Designing a nanobody against a putative ERF-like protein

The target, a putative ERF-like protein: MTSVVQLLSEISKEVGAVKKDQKNQAQKFNFRGIDQVVNATHAALTSHGVVATPRVIDKDTREITSGGGKRQAWVLLTVEYTFRGPDGDSVEAVVASEATDFADKATAKAMSVAYRTALLQVLHLPTDDPDPDSEYVERGASPAGELASLIRSKNLDMDAVKAQWAFVGGDGPISQSADEKAVGAMRKWVDQQ

The starting nanobody, numbered sequentially along the chain: QVQLVESGGGLVQPGRSLRLSCAASGYTRSYPLMAWYRQAPGKQRELVASIFLLGRADYADSVKGRFTISRDNGKNTVYLQMNSLKPEDTAVYYCNVDNSDYWGQGTQVTVSS

Here is the predicted structure of the unmutated complex.
Amino acid sequence: MTSVVQLLSEISKEVGAVKKDQKNQAQKFNFRGIDQVVNATHAALTSHGVVATPRVIDKDTREITSGGGKRQAWVLLTVEYTFRGPDGDSVEAVVASEATDFADKATAKAMSVAYRTALLQVLHLPTDDPDPDSEYVERGASPAGELASLIRSKNLDMDAVKAQWAFVGGDGPISQSADEKAVGAMRKWVDQQ
Amino acid sequence: QVQLVESGGGLVQPGRSLRLSCAASGYTRSYPLMAWYRQAPGKQRELVASIFLLGRADYADSVKGRFTISRDNGKNTVYLQMNSLKPEDTAVYYCNVDNSDYWGQGTQVTVSS
Repeated sequence: MTSVVQLLSEISKEVGAVKKDQKNQAQKFNFRGIDQVVNATHAALTSHGVVATPRVIDKDTREITSGGGKRQAWVLLTVEYTFRGPDGDSVEAVVASEATDFADKATAKAMSVAYRTALLQVLHLPTDDPDPDSEYVERGASPAGELASLIRSKNLDMDAVKAQWAFVGGDGPISQSADEKAVGAMRKWVDQQ
Repeated sequence: QVQLVESGGGLVQPGRSLRLSCAASGYTRSYPLMAWYRQAPGKQRELVASIFLLGRADYADSVKGRFTISRDNGKNTVYLQMNSLKPEDTAVYYCNVDNSDYWGQGTQVTVSS
């Protein structure tokens, strides 16, 4: 019996070896694109019987306007991916993603970004990305992000959490809040639970 | 009601650096998009850089490689690190959120020998 953690480690090695071999053969392979990451990992995941399933645990949608009146949707997702092995054990990864679209594809784009992010982080895949694109983030380090993690770790009743968040004046997802007063008040309540 | 307070401008010699900051208040959630614009005398306001909530950034060609936009989502604050400043960068710099029509007073940047 091989744990899913051991399988994911083997998958990481297999995918890493493919990239190295392609460079030695004067081929370029870049993990920055969604299709490239998915394509590079597909064979290893399926050959080891590892399935990844998503669950959207938080979604925020806004409309963004320009000074010229051009409107587009902006979507922010928090997605949990469960990586399950053939024997039924699993590990979870929670990732954040965002995307924009002028029509109706922002959620689909954000889901694709989330999957790429989960694969890169779970499989510890190196990226050759000289351009910082979206990774200047203090994820989990912000007071709101730490608060959201604490709420999850205590396995608190989400109806009580939502009620208390509204009571302290919180708006929108806790993890994305910029309201320092509401986050601080909520943190005090959470600490007492 | 959104309030935008820009700071960090000043008079500097060419080749020097400045760091601008802008605190946005009056809204309880993080803004999806924060940006820096600039306006030189007699010219239209132009986009300098923008940054989405998770850090995806876009830059005007004239500043790419010299300027870096960043944000602190916990403080709802956007920054602009301006390196290798040129006289052409002389302008009033404004921040903006979600490409709104609301503007603050701005902060003057003057690059002159």

All structures and outcomes here are computed predictions, untested by experiment.

1. Problem: What happens to binding with S30Y/L54S/R56Y? The binder's Leu54, in CDR2, rests against target Leu76, Ala96, Ser97 and Glu98, with a backbone hydrogen bond to Glu98. Binder Ser30 and Arg56 only graze the target. Solution: Predicted binding deteriorates sharply, and no reliable pose emerges. Losing leucine's nonpolar bulk is a plausible cause.

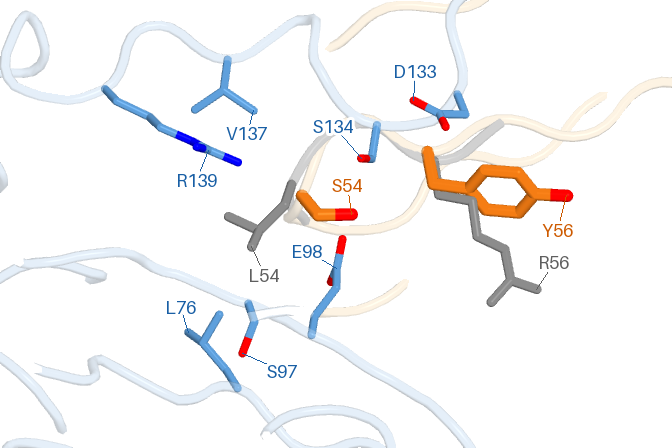
L54S/R56Y overlaid near target Leu76, Ser97 and Glu98, with old side chains gray, new ones orange and target residues blue. The close-ups each come from a single predicted structure, whose polar contacts are dashed; the description keeps to bonds found in a majority of the models.

2. Problem: Is L53F/L54Q better than the running best, still the starting design? Beside Leu54, binder Leu53 touches target Trp74 and Leu76, and its backbone bonds to Glu98. Solution: No, it is predicted to bind far worse, with no dependable placement. Polar glutamine may suit this largely nonpolar patch poorly.

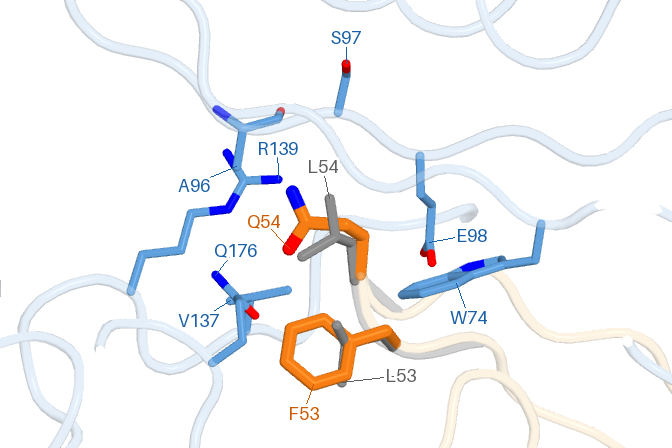
L53F/L54Q overlaid near target Trp74, Ala96 and Glu98.

3. Problem: How does Y27I/L33S/D98N affect recognition? In CDR1, binder Tyr27 hydrogen-bonds to target Arg62 and binder Leu33 meets target Ile64, while CDR3's Asp98 makes only faint contact. Solution: Predicted recognition suffers greatly, and the pose is uncertain. Giving up a hydrogen bond and a nonpolar contact together may be too costly.

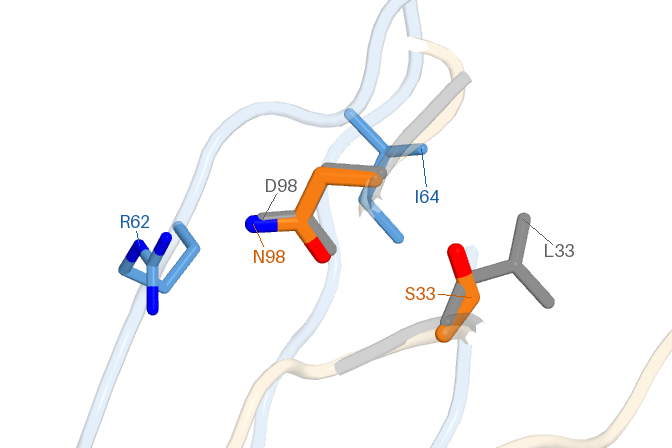
L33S/D98N overlaid near target Arg62 and Ile64.

4. Problem: Is S30T/P32N stronger or weaker than the running best? Binder Ser30 brushes target Arg62 and Ala178, while binder Pro32 sits against target Arg62, Ile64 and Trp74. Solution: Much weaker, by prediction, with no convincing pose. Asparagine probably replaces neither proline's nonpolar surface nor its restraint on the loop.

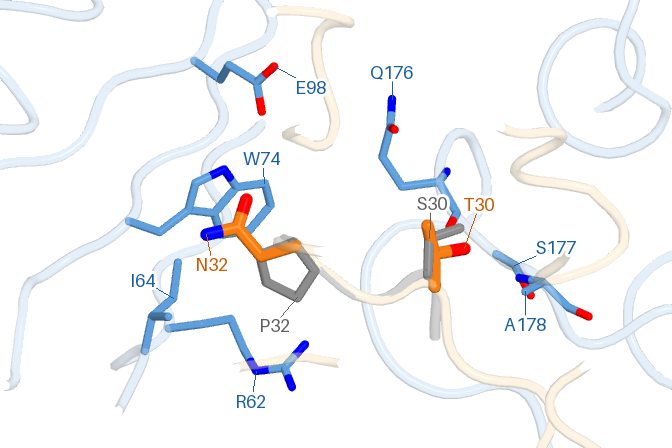
S30T/P32N overlaid near target Arg62, Ile64 and Trp74.

5. Problem: What happens when the binder carries R56N/N99G? Its Arg56 grazes target Glu98 and Thr100, and its Asn99, in CDR3, touches target Thr65 and hydrogen-bonds to that residue's backbone. Solution: Predicted binding improves, making this the running best. In a shifted pose, binder Asn56 hydrogen-bonds to target Glu98, which binder Phe52 now touches too. Binder Gly99 scarcely reaches target Thr65, but binder Asp98 gains a backbone-to-backbone bond with it and contact with target Ile64. Smaller side chains may let the loops settle, though neither change is tested alone.

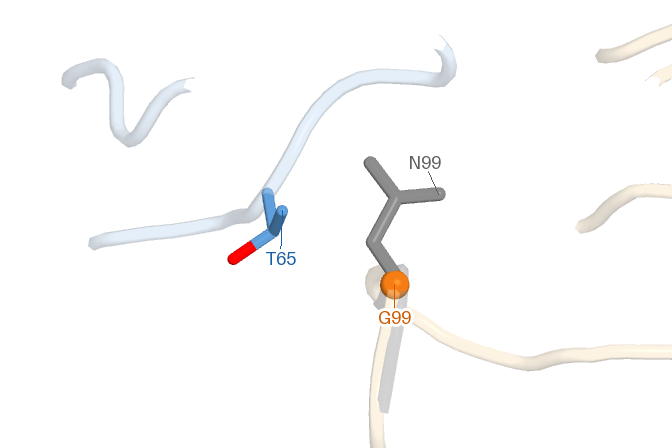
N99G overlaid near target Thr65.

6. Problem: Does R29S/L53Y/N56T beat the running best? Binder Arg29, in CDR1, forms a salt bridge with target Asp60 but lies against the like-charged Arg62. Binder Leu53 meets target Trp74 and Leu76, and binder Asn56 bonds to target Glu98. Solution: No, they are predicted to be on par, so the running best stays. The pose shifts, with binder Tyr53 keeping leucine's contacts, Ser29 disengaging and Thr56 making only light contact. Relief of repulsion may offset the lost bonds.

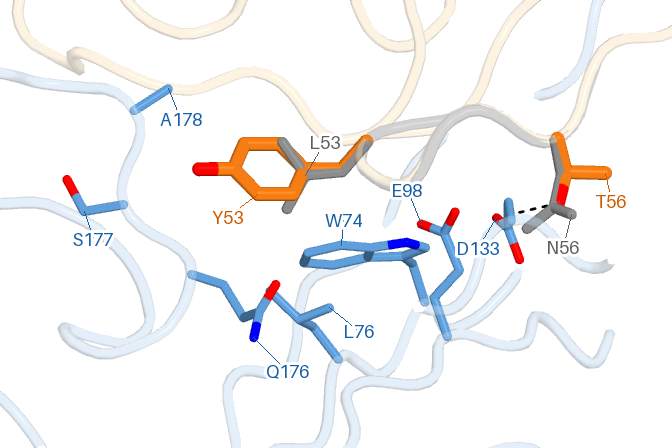
L53Y/N56T overlaid near target Trp74, Leu76 and Glu98.

7. Problem: What does R29G/N56R/G99D do to recognition? These binder positions respectively pair with target Asp60, bond to Glu98 and skim Thr65. Solution: Modelled recognition suffers badly. Binder Arg56 bonds to target Thr100 and binder Asp99 meets target Thr65, but the pose moves and the contacts gained by binder Phe52 and Asp98 in design 5 vanish. Those losses probably outweigh the gains.

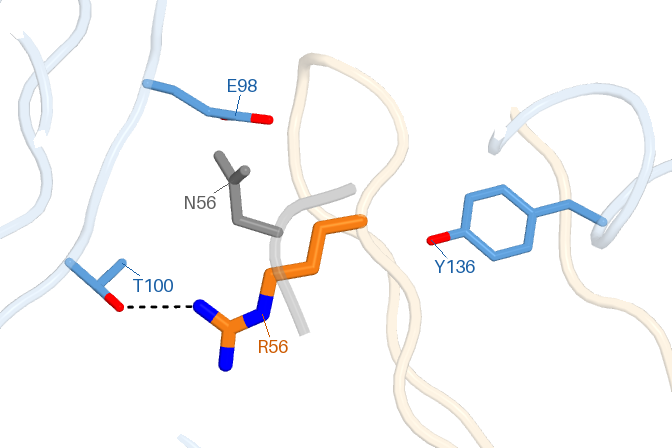
N56R near target Glu98, Thr100 and Tyr136.

8. Problem: Which describes L53A/L54N/G99R, stronger or weaker? The binder's two leucines cover target Trp74, Leu76 and Ala96 through Glu98, while its Gly99 skims target Thr65. Solution: Far weaker in the prediction, without a trustworthy pose. Stripping nonpolar surface from CDR2 is a likely contributor.

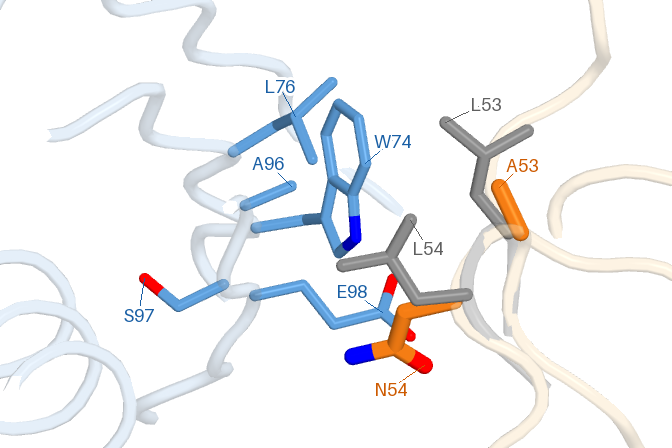
L53A/L54N overlaid near target Trp74, Leu76 and Glu98.

9. Problem: What happens to binding with T28S/P32W/L33M, all in CDR1? Binder Thr28 has no lasting contact, Pro32 meets target Arg62, Ile64 and Trp74, and binder Leu33 touches target Ile64. Solution: Predicted binding improves, and these changes join R56N/N99G in the running best. The binder adopts a different pose, its Trp32 meeting the same residues as proline while its Ser28 and Met33 make no lasting contact. The broad indole ring may cover that patch better, although its effect is not isolated.

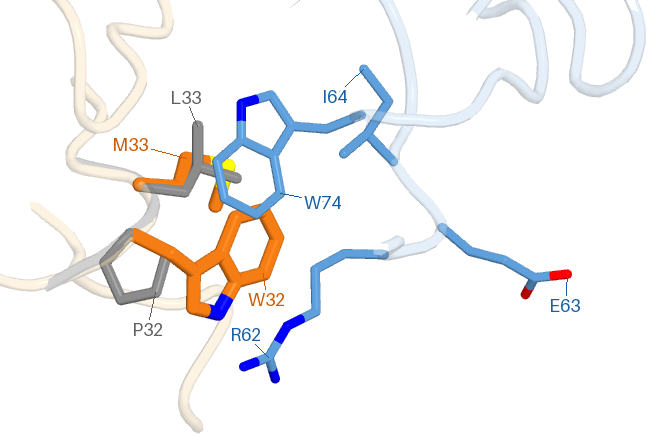
P32W/L33M overlaid near target Arg62, Ile64 and Trp74.

10. Problem: Is F52I/G55S/Y59H a better binder? In CDR2, Phe52 lies against target Ile64, Trp74 and Thr100. Binder Gly55 bonds through its backbone to target Glu98, and binder Tyr59 brushes target Gly67. Solution: No, it is predicted to be much poorer and cannot be placed reliably. The loop may need the aromatic ring, glycine's backbone freedom, or both.

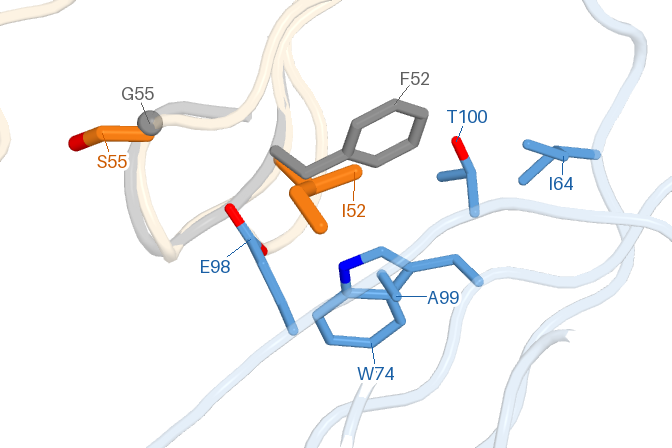
F52I/G55S overlaid near target Ile64, Trp74 and Glu98.

11. Problem: How does recognition respond to F52T/L54Y/G55T? Binder Phe52 covers the patch around target Trp74, binder Leu54 covers that around target Leu76, and binder Gly55 bonds to target Glu98. Solution: Predicted recognition falls steeply, leaving no credible pose. Branched threonines may distort the loop, and tyrosine may be too large for leucine's place.

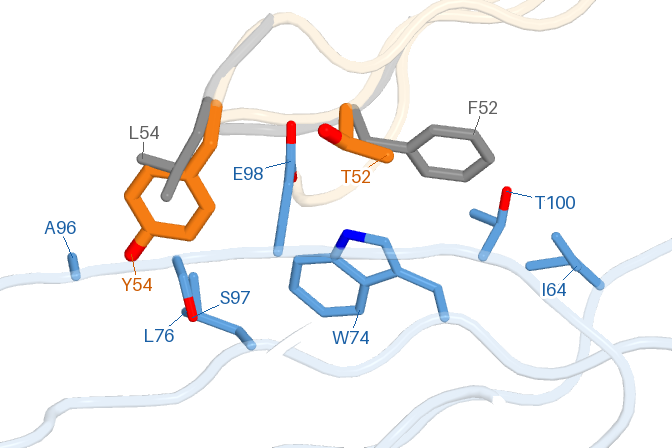
F52T/L54Y overlaid near target Trp74, Leu76 and Glu98.

12. Problem: Is F52L/N56T/Y59R stronger or weaker? Binder Phe52 spans target Ile64, Trp74 and Thr100. Binder Asn56 now touches target Glu98 and bonds to it through the backbone, while binder Tyr59 grazes target Gly67. Solution: Much weaker, as modelled. The pose shifts, and binder Thr56 adds a hydrogen bond to target Glu98, but binder Arg59 is disengaged and Leu52 retains only target Trp74. The extra bond apparently cannot make up for the lost coverage.

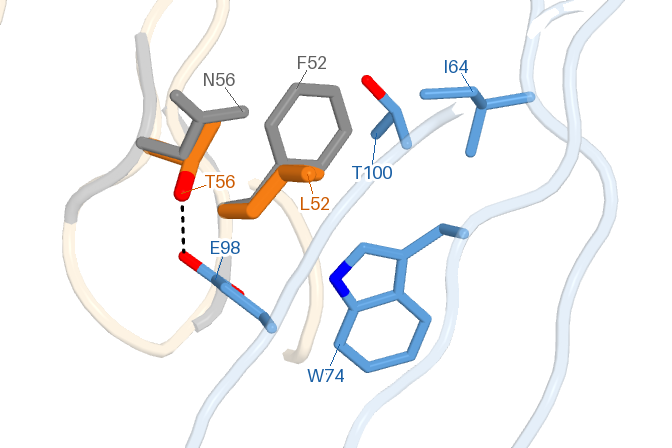
F52L/N56T overlaid near target Ile64, Trp74, Glu98 and Thr100.

13. Problem: What happens with L53H/L54I? Both binder leucines make backbone bonds to target Glu98, and binder Leu54 also nestles against target Leu76, Ala96 and Ser97. Solution: Expected binding deteriorates greatly, with the pose unresolved. Isoleucine preserves hydrophobicity, so its branching near the backbone, or histidine's polarity, may be responsible.

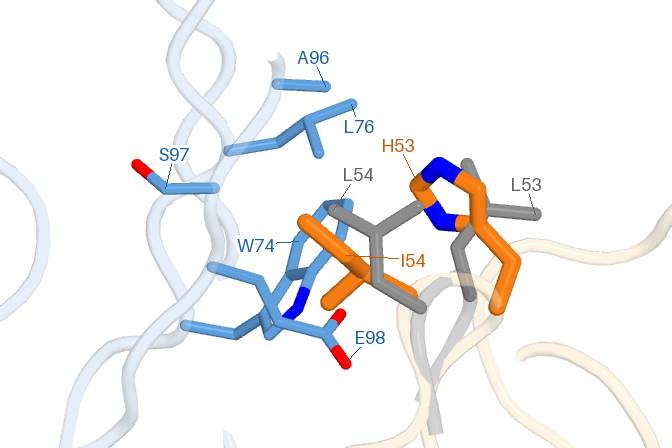
L53H/L54I overlaid near target Trp74, Leu76 and Glu98.

14. Problem: Does F52S/L54K/D58V outdo the running best? Binder Phe52 and Leu54 cover target Trp74 and Leu76, while binder Asp58 touches target Ser66 and hydrogen-bonds to the backbone of Gly67. Solution: No, predicted binding is far poorer, and no clear pose emerges. Putting polar groups on nonpolar patches while removing a hydrogen-bonding side chain probably mismatches both surfaces.

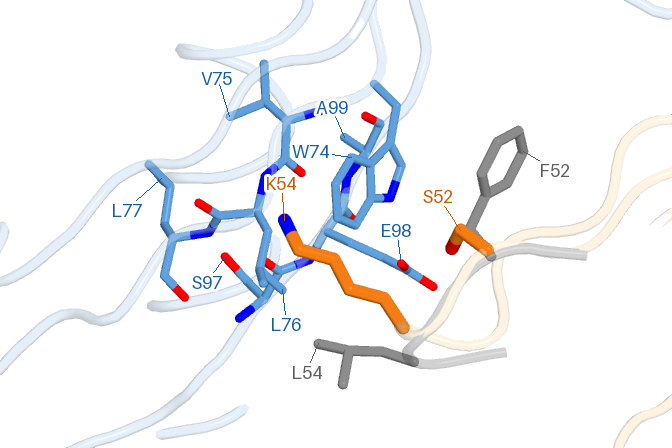
F52S/L54K overlaid near target Trp74, Leu76 and Glu98.

15. Problem: What is the effect of F52L/L53I on recognition? Binder Phe52 contacts target Ile64, Trp74 and Thr100, and the backbone of binder Leu53 bonds to target Glu98. Solution: Computed recognition suffers severely, and placement is unreliable. Both replacements are hydrophobic, suggesting that shape matters too.

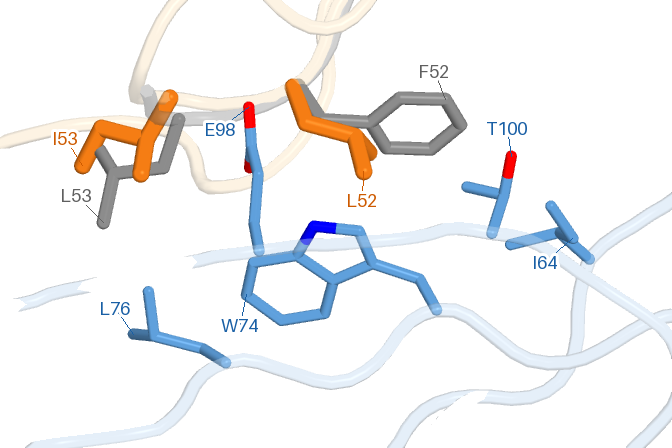
F52L/L53I overlaid near target Ile64, Trp74 and Leu76.

16. Problem: Would you call L53F/D58G/Y59G stronger or weaker? Binder Leu53 bonds to target Glu98, binder Asp58 holds target Ser66 and Gly67, and binder Tyr59 brushes that glycine. Solution: Far weaker, by prediction. In a shifted pose, binder Phe53 keeps the backbone bond and reaches target Trp74 and Leu76, but neither new glycine holds a contact. Losing aspartate's grip and loosening the backbone may outweigh the added packing.

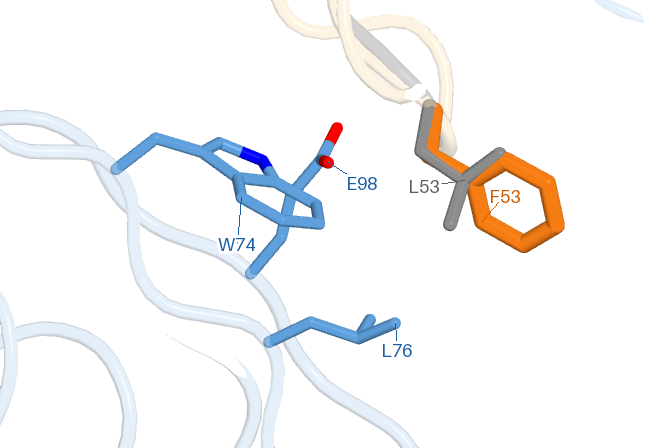
L53F overlaid near target Trp74, Leu76 and Glu98.

The best overall is design 9, which carries T28S/P32W/L33M/R56N/N99G and is predicted to bind far better than the start, with a confidently modelled interface.

Its sequence: QVQLVESGGGLVQPGRSLRLSCAASGYSRSYWMMAWYRQAPGKQRELVASIFLLGNADYADSVKGRFTISRDNGKNTVYLQMNSLKPEDTAVYYCNVDGSDYWGQGTQVTVSS

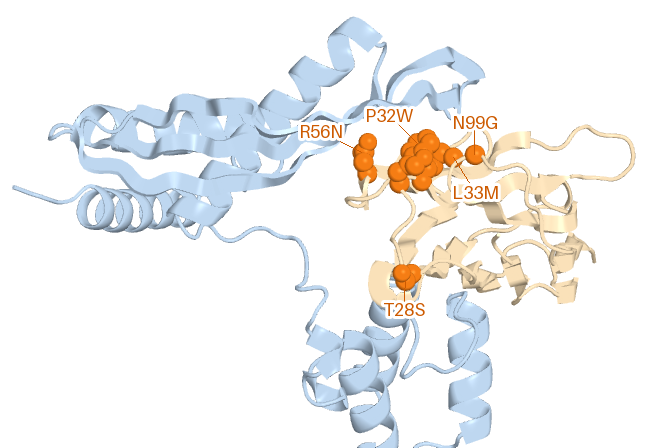
The final complex, with the target pale blue, the binder pale orange and side chains that differ from the start as orange spheres.

What does this target want? Since every design combines changes, the preferences at single positions are inferences. The predictions favor aromatic rings at binder positions 32 and 52, tryptophan and phenylalanine, over target Ile64 and Trp74, and leucine at binder position 54 against target Leu76 and Ala96 through Glu98. They also favor a CDR2 backbone that hydrogen-bonds to target Glu98 from binder Leu53, Leu54, Gly55 and Asn56, with binder Asp58 reaching the backbone of target Gly67.

The predictions disfavor replacing binder Phe52 or Leu54: every design that does so fares far worse, even with similar hydrophobic residues. Binder Gly55 and Asp58 also look worth keeping, whereas position 53 accommodates tyrosine in an earlier pose. Above all, they argue against trading the fitted nonpolar contacts for an extra hydrogen bond.